Biochemist: A phenylalanine stands out among the aliphatic and polar residues of this site on PTS glucose transporter subunit IIA from Lacrimispora.

The target reads: MGLFDKLAKKFSNTTTVYVPIPGEVISLKDIADGVFSEGILGQGVGIKPKDGLVYAPFDGKVVQIADTKHAICIQNSAGVQLMIHVGLDTVNMQGNGFEQQVQLGDTVTGGQQIMTFSMDEIKKAGYPTTAVVVILNSNEYSSIEIIGDGEVTKADKLIQVS

The starting design, an 82-residue minibinder, reads: SPNWTPEERRRRRYARLLAANPGEIENGLEMVANFNSDDPEEREQAKELFSKLPAELKALIVRIYLFGEFPEEIKEELEEYS

Structure prediction before any mutation:
Amino acid sequence: MGLFDKLAKKFSNTTTVYVPIPGEVISLKDIADGVFSEGILGQGVGIKPKDGLVYAPFDGKVVQIADTKHAICIQNSAGVQLMIHVGLDTVNMQGNGFEQQVQLGDTVTGGQQIMTFSMDEIKKAGYPTTAVVVILNSNEYSSIEIIGDGEVTKADKLIQVS
Amino acid sequence: SPNWTPEERRRRRYARLLAANPGEIENGLEMVANFNSDDPEEREQAKELFSKLPAELKALIVRIYLFGEFPEEIKEELEEYS
């Protein structure tokens, strides 16, 4: 490991968040729930899901996962904590319709499937399927740029953090 | 300050926040739970009280409510007090 590699690491501080849920990107304000939409938890987007698959947004570690399996937080080596919260008020489903494929503390690779959810069960319970993707530690970064727009897939870039 | 990692900076901020607001995590979780009260006056009062909390404390409370557990950075300290 040479000096050039150490200097490049020191000056290269950009994290790319890849799309964790295929669907249609909406602005955080358009979620209109009063909590996520006001940015209380940080900056990010909403996604209206196309299917029930959740992918890791980057290489990282599972640092938090809800007992009810509707929310997960992945942290990368730069310390970016990305929350993926499926549906609105879906904590009230008590885990019905959600499955996790990873455990707290697991290492994940970007693009790896980490959770599934049933759009039908969420709709039957009377909740919106809208997913919320936010950087919980947004205040630690100088730039958070939303670059995903419209219809997106897991191969697309969603947010850049620096 | 020394060259703390991002995790250590967060832990220190949480520790100061908790020390400045003793008992407010428990109070705040109860307020958020009452957002769904059957009594409309209880819902309105809970939202009003919650709105008056410091922004950083509100964020922590909502995160704990959504995940059902404390963030890793503060679990050990909070478990010692529980």

How far can we trust the comparisons?

Structural biologist: All structures and effects here are computed, and none has been confirmed by experiment. That phenylalanine is the target's F36, and it meets the binder's fourth helix. Each variant is built on the running best and compared with it.

Biochemist: What does F67D do to the binder?

Structural biologist: It is predicted to destabilize the complex greatly. F67, on helix 4, rests against the target's Q64, I65, A66, A71, I72, C73 and M83. With aspartate, no reliable binding arrangement emerges. A short, charged side chain probably cannot cover this mostly nonpolar patch.

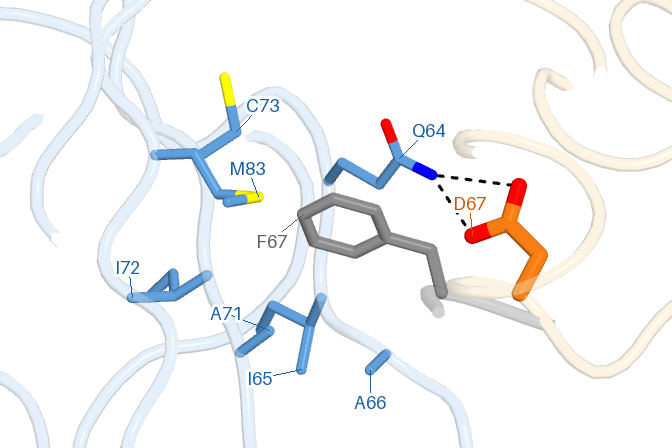
F67D near target Q64, I65, A66, A71, I72, C73 and M83, with the old side chain gray, the new one orange and target residues blue. Each close-up shows one of several predicted models, with close polar atoms joined by dashes; the discussion ignores those that don't recur across predictions.

Biochemist: And F35Y, on helix 2?

Structural biologist: The calculation disfavors it. The phenylalanine has no consistent partner, while tyrosine leans on the target's V35. However, the binder's E69 now lies near the target's D67, and repulsion between these acids may outweigh the added packing.

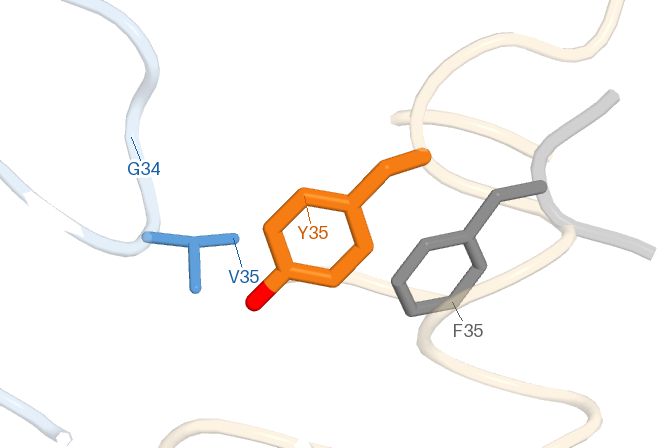
F35Y beside target G34 and V35.

Biochemist: How does F67S fare?

Structural biologist: It is strongly disfavored. The ring's contacts with the patch around the target's A71 and M83 give way to an uncertain placement. Serine is neutral, so charge alone is unlikely to explain the aspartate result; both remove a large hydrophobic surface.

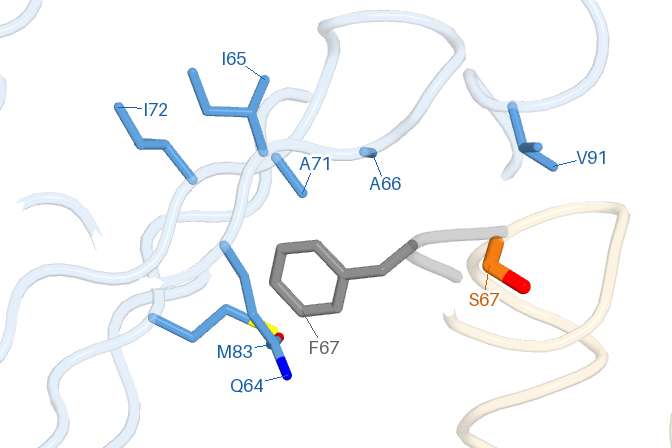
F67S among target Q64, I65, A66, A71, I72, M83 and V91.

Biochemist: What about R63Q, on helix 4?

Structural biologist: It is predicted to destabilize the complex. Arginine hydrogen-bonds to the target's Q64 and Q81 and lies against L136. Glutamine keeps Q64 and L136 but loses Q81, perhaps for lack of reach. Elsewhere, the binder gains contacts with the target's V35, I40 and N139, but its R10 loses a salt bridge to E140 and its E69 a backbone hydrogen bond to Q64.

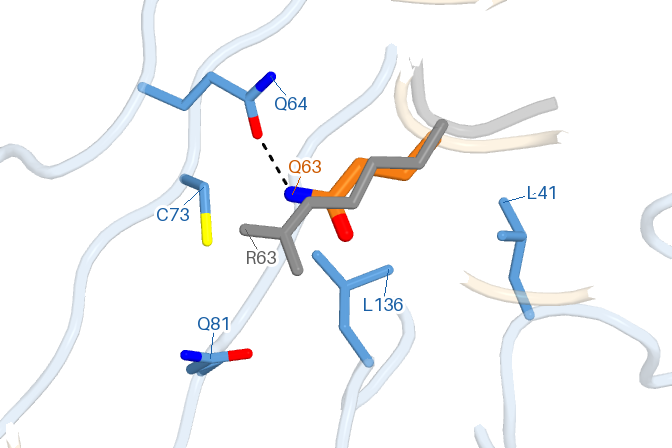
R63Q with target L41, Q64, C73, Q81 and L136.

Biochemist: What happens with N36T, on helix 2?

Structural biologist: The calculation favors it, and it becomes the running best. Asparagine has no lasting contact here, whereas threonine just grazes the target's D89. The binder's neighboring F35 also settles against the target's V35. The benefit may come from that local adjustment, since threonine's own contact is so light.

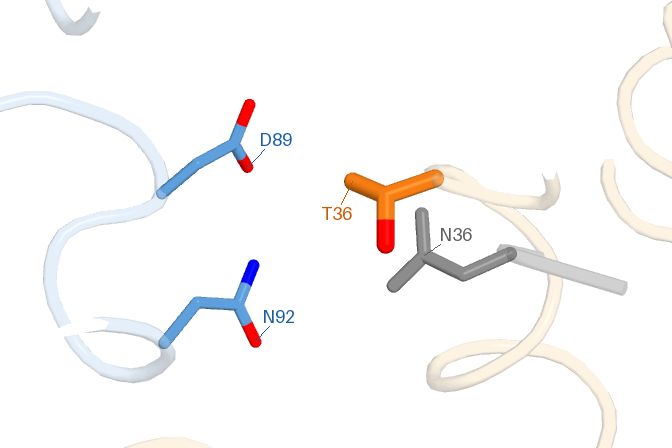
N36T near target D89 and N92.

Biochemist: With T36 in place, what does F67D do?

Structural biologist: A large destabilization is again predicted. Here the binder's F67 covers the same patch and also makes a backbone-to-backbone hydrogen bond with the target's D67. The aspartate variant cannot be placed with confidence, so T36 does not appear to compensate for the missing ring.

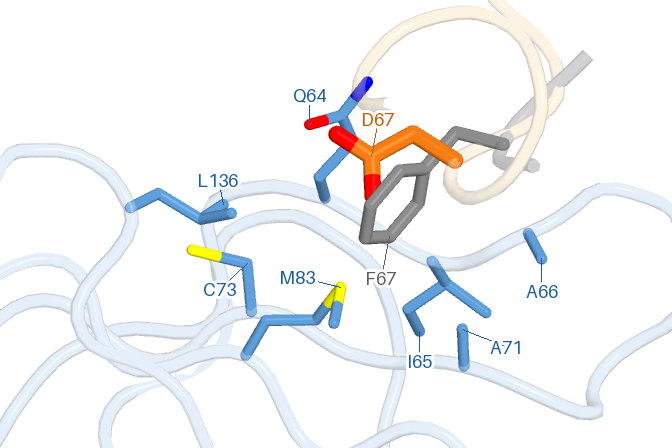
F67D, laid onto the earlier design's pose, with target Q64, I65, A66, A71, C73, M83 and L136.

Biochemist: And F50Y, on helix 3?

Structural biologist: It is heavily disfavored. Phenylalanine only brushes the target's I40, and tyrosine presses on it more fully. Yet the binder's R10 loses its packing on the target's E140, R13 its salt bridge to E140, and R63 its hydrogen bond to Q81. Accommodating the hydroxyl may shift the binder at the expense of distant contacts.

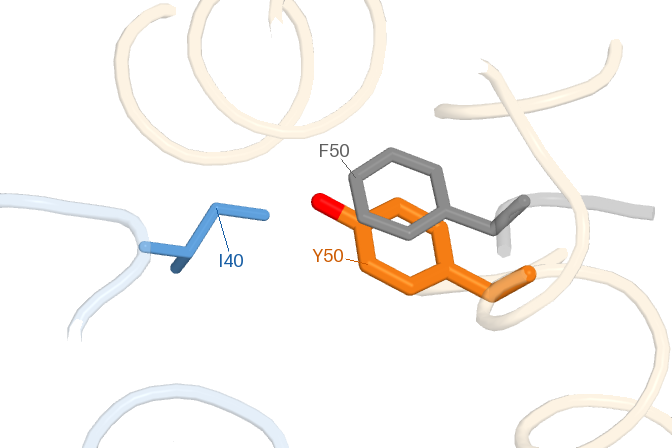
F50Y beside target I40.

Biochemist: What does F50I give?

Structural biologist: It is predicted to destabilize the complex severely, leaving no trustworthy docked structure. Losing a light touch on the target's I40 hardly explains that. Taken with tyrosine, it suggests that phenylalanine's exact shape helps hold the binder's helices in position.

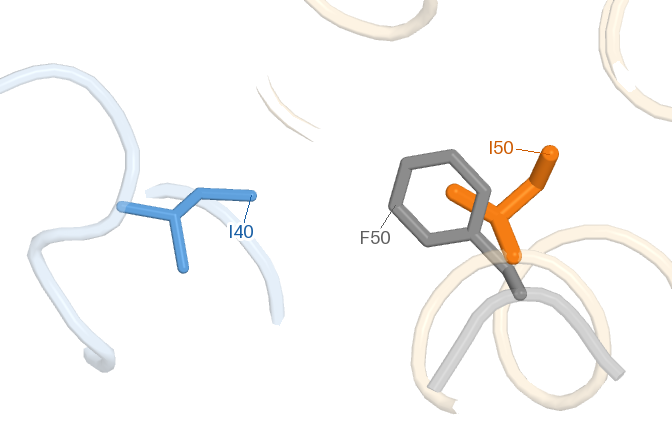
F50I beside target I40.

Biochemist: How does R63Q fare alongside T36?

Structural biologist: The calculation disfavors it strongly. Glutamine retains the hydrogen bond to the target's Q64 but loses both Q81 and L136. The binder's E73 also lets go of Q81, and R10 stops packing on E140. A new backbone hydrogen bond from the binder's L66 to the target's H70 apparently cannot make up for this.

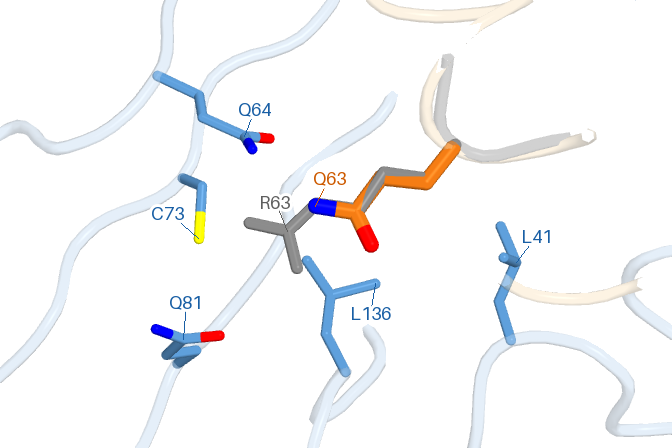
R63Q amid target L41, Q64, C73, Q81 and L136.

Biochemist: What about E7G, on helix 1?

Structural biologist: The predicted stability is essentially unchanged, and the running best stays. E7 hydrogen-bonds to the target's Q75 in the starting design, but has no persistent partner in the running best. Glycine has none either, so there seems little to lose.

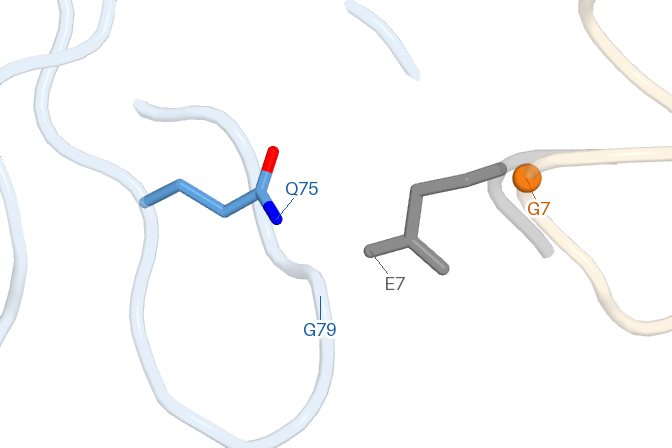
E7G near target Q75 and G79.

Biochemist: And E69H, in the loop after helix 4?

Structural biologist: It is predicted to stabilize the complex greatly, and joins T36 in the running best. Glutamate puts a negative charge beside the target's D67. Histidine instead hydrogen-bonds to that aspartate and rests against the target's Q64. A likely repulsion thus becomes a complementary pairing.

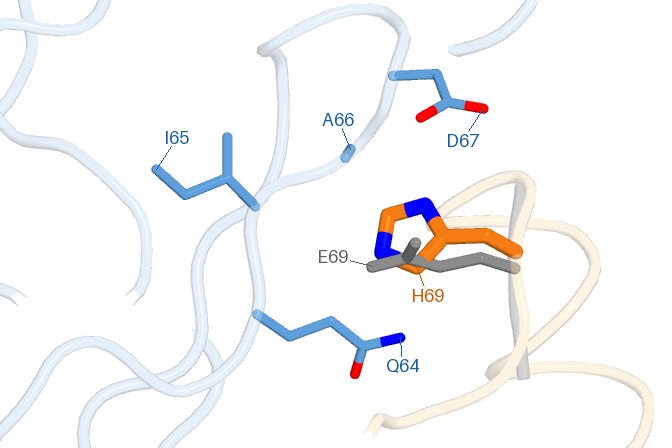
E69H with target Q64, I65, A66 and D67.

Biochemist: What does R63H do?

Structural biologist: It is sharply disfavored. Histidine lies against the target's Q64 without arginine's hydrogen bonds to Q64 and Q81 or its contact with L136. The loop's contacts change too: the binder's H69 trades the target's Q64 and D67 for the backbone of I65, while the binder's E72 takes up Q64. Like glutamine, histidine seems too short to bridge this part of the site.

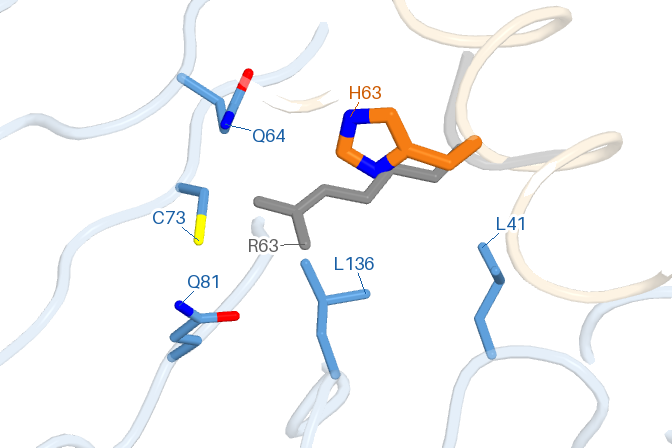
R63H with target L41, Q64, C73, Q81 and L136.

Biochemist: How about L66I, on helix 4?

Structural biologist: The calculation is about indifferent, so leucine stays. Both side chains nestle against the target's F36 and H85. Those rings appear to accept aliphatic bulk with either branching pattern.

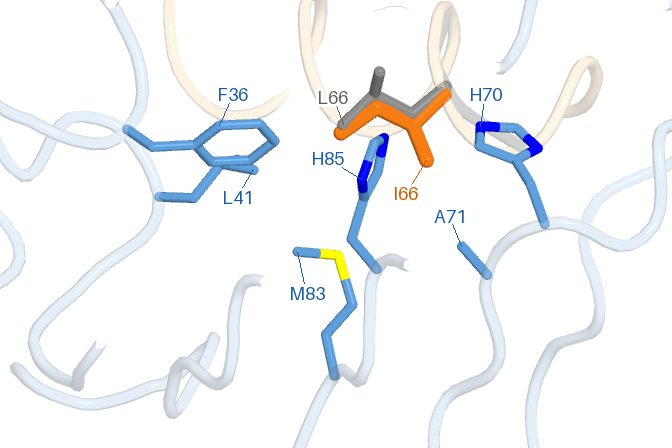
L66I among target F36, L41, H70, A71, M83 and H85.

Biochemist: And E79K, on helix 5?

Structural biologist: No appreciable shift in stability is predicted, and it is not carried forward. Neither glutamate nor lysine regularly touches the target, which probably explains why reversing the charge matters so little.

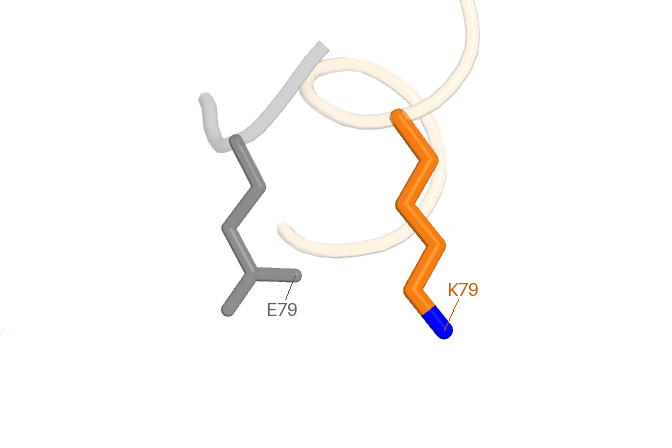
E79K, with the old binder laid onto the new pose and no target residue close enough to draw.

Biochemist: What about E73R, in the loop?

Structural biologist: It is predicted to destabilize the complex substantially. Glutamate hydrogen-bonds to the target's Q81, while arginine finds no stable partner. The binder's H69 also stops packing on the target's Q64, although F50 sits more firmly on I40. The glutamate may help hold this loop against the target.

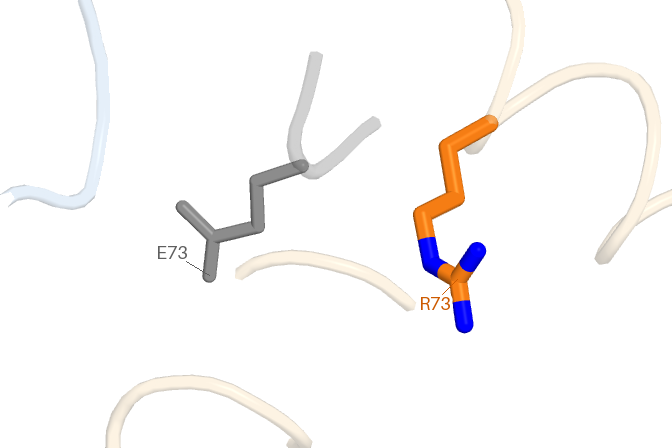
E73R, with the old binder laid onto the new pose and no target residue near enough to show.

Biochemist: What does H69M do?

Structural biologist: The calculation strongly disfavors it. Histidine's contacts with the target's Q64 and D67 are replaced by no dependable arrangement. Methionine is uncharged but cannot donate a side-chain hydrogen bond to D67, which suggests that merely avoiding an acid here is insufficient.

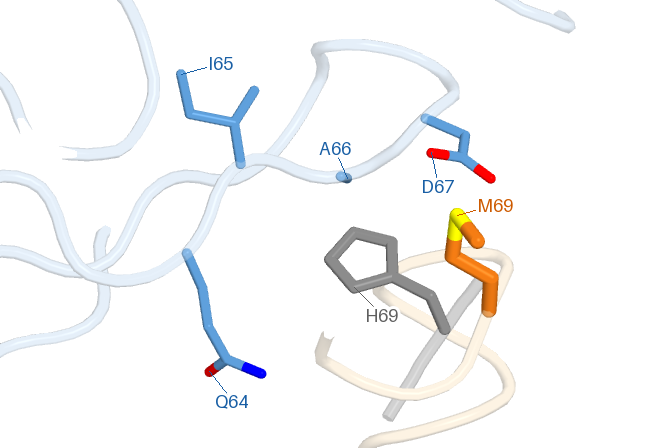
H69M with target Q64, I65, A66 and D67.

Biochemist: Which design comes out best overall?

Structural biologist: The one carrying N36T and E69H. It is strongly favored over the starting design, and its interface is predicted with confidence.

Its sequence is: SPNWTPEERRRRRYARLLAANPGEIENGLEMVANFTSDDPEEREQAKELFSKLPAELKALIVRIYLFGHFPEEIKEELEEYS

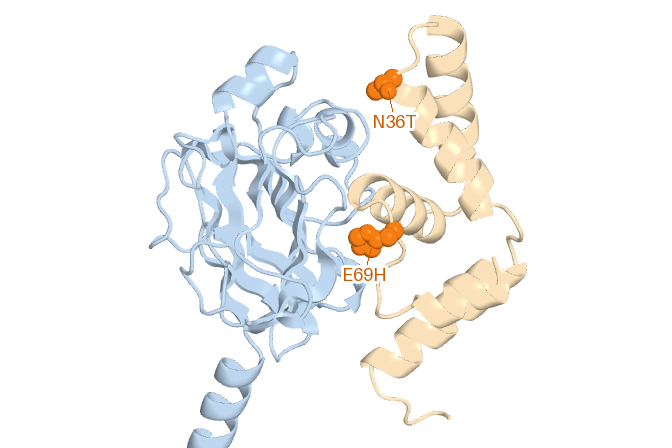
The final complex, with the target pale blue, the binder pale orange and the side chains that differ from the start as orange spheres.

Biochemist: So what does this target want from a binder?

Structural biologist: The predictions favor a hydrophobic center with well-matched polar partners around it. In the center, binder F67 covers the patch around the target's A71, C73 and M83, and leucine or isoleucine at 66 meets F36 and H85. Binder F35 and V62 add packing on the target's V35, and Y65 on V91.

Around these, the calculation prefers a long arginine at 63 spanning the target's Q64 and Q81, glutamate at 73 for Q81, and histidine at 69 for D67. Binder R10 pairs with the target's E140. Threonine is favored over asparagine at binder position 36, while 7 and 79 tolerate the changes tried.

The predictions argue against small polar residues at binder position 67, shorter side chains at 63, glutamate or methionine at 69, and arginine at 73. They also favor keeping phenylalanine at 35 and 50, where tyrosine adds local packing yet is predicted to weaken the complex.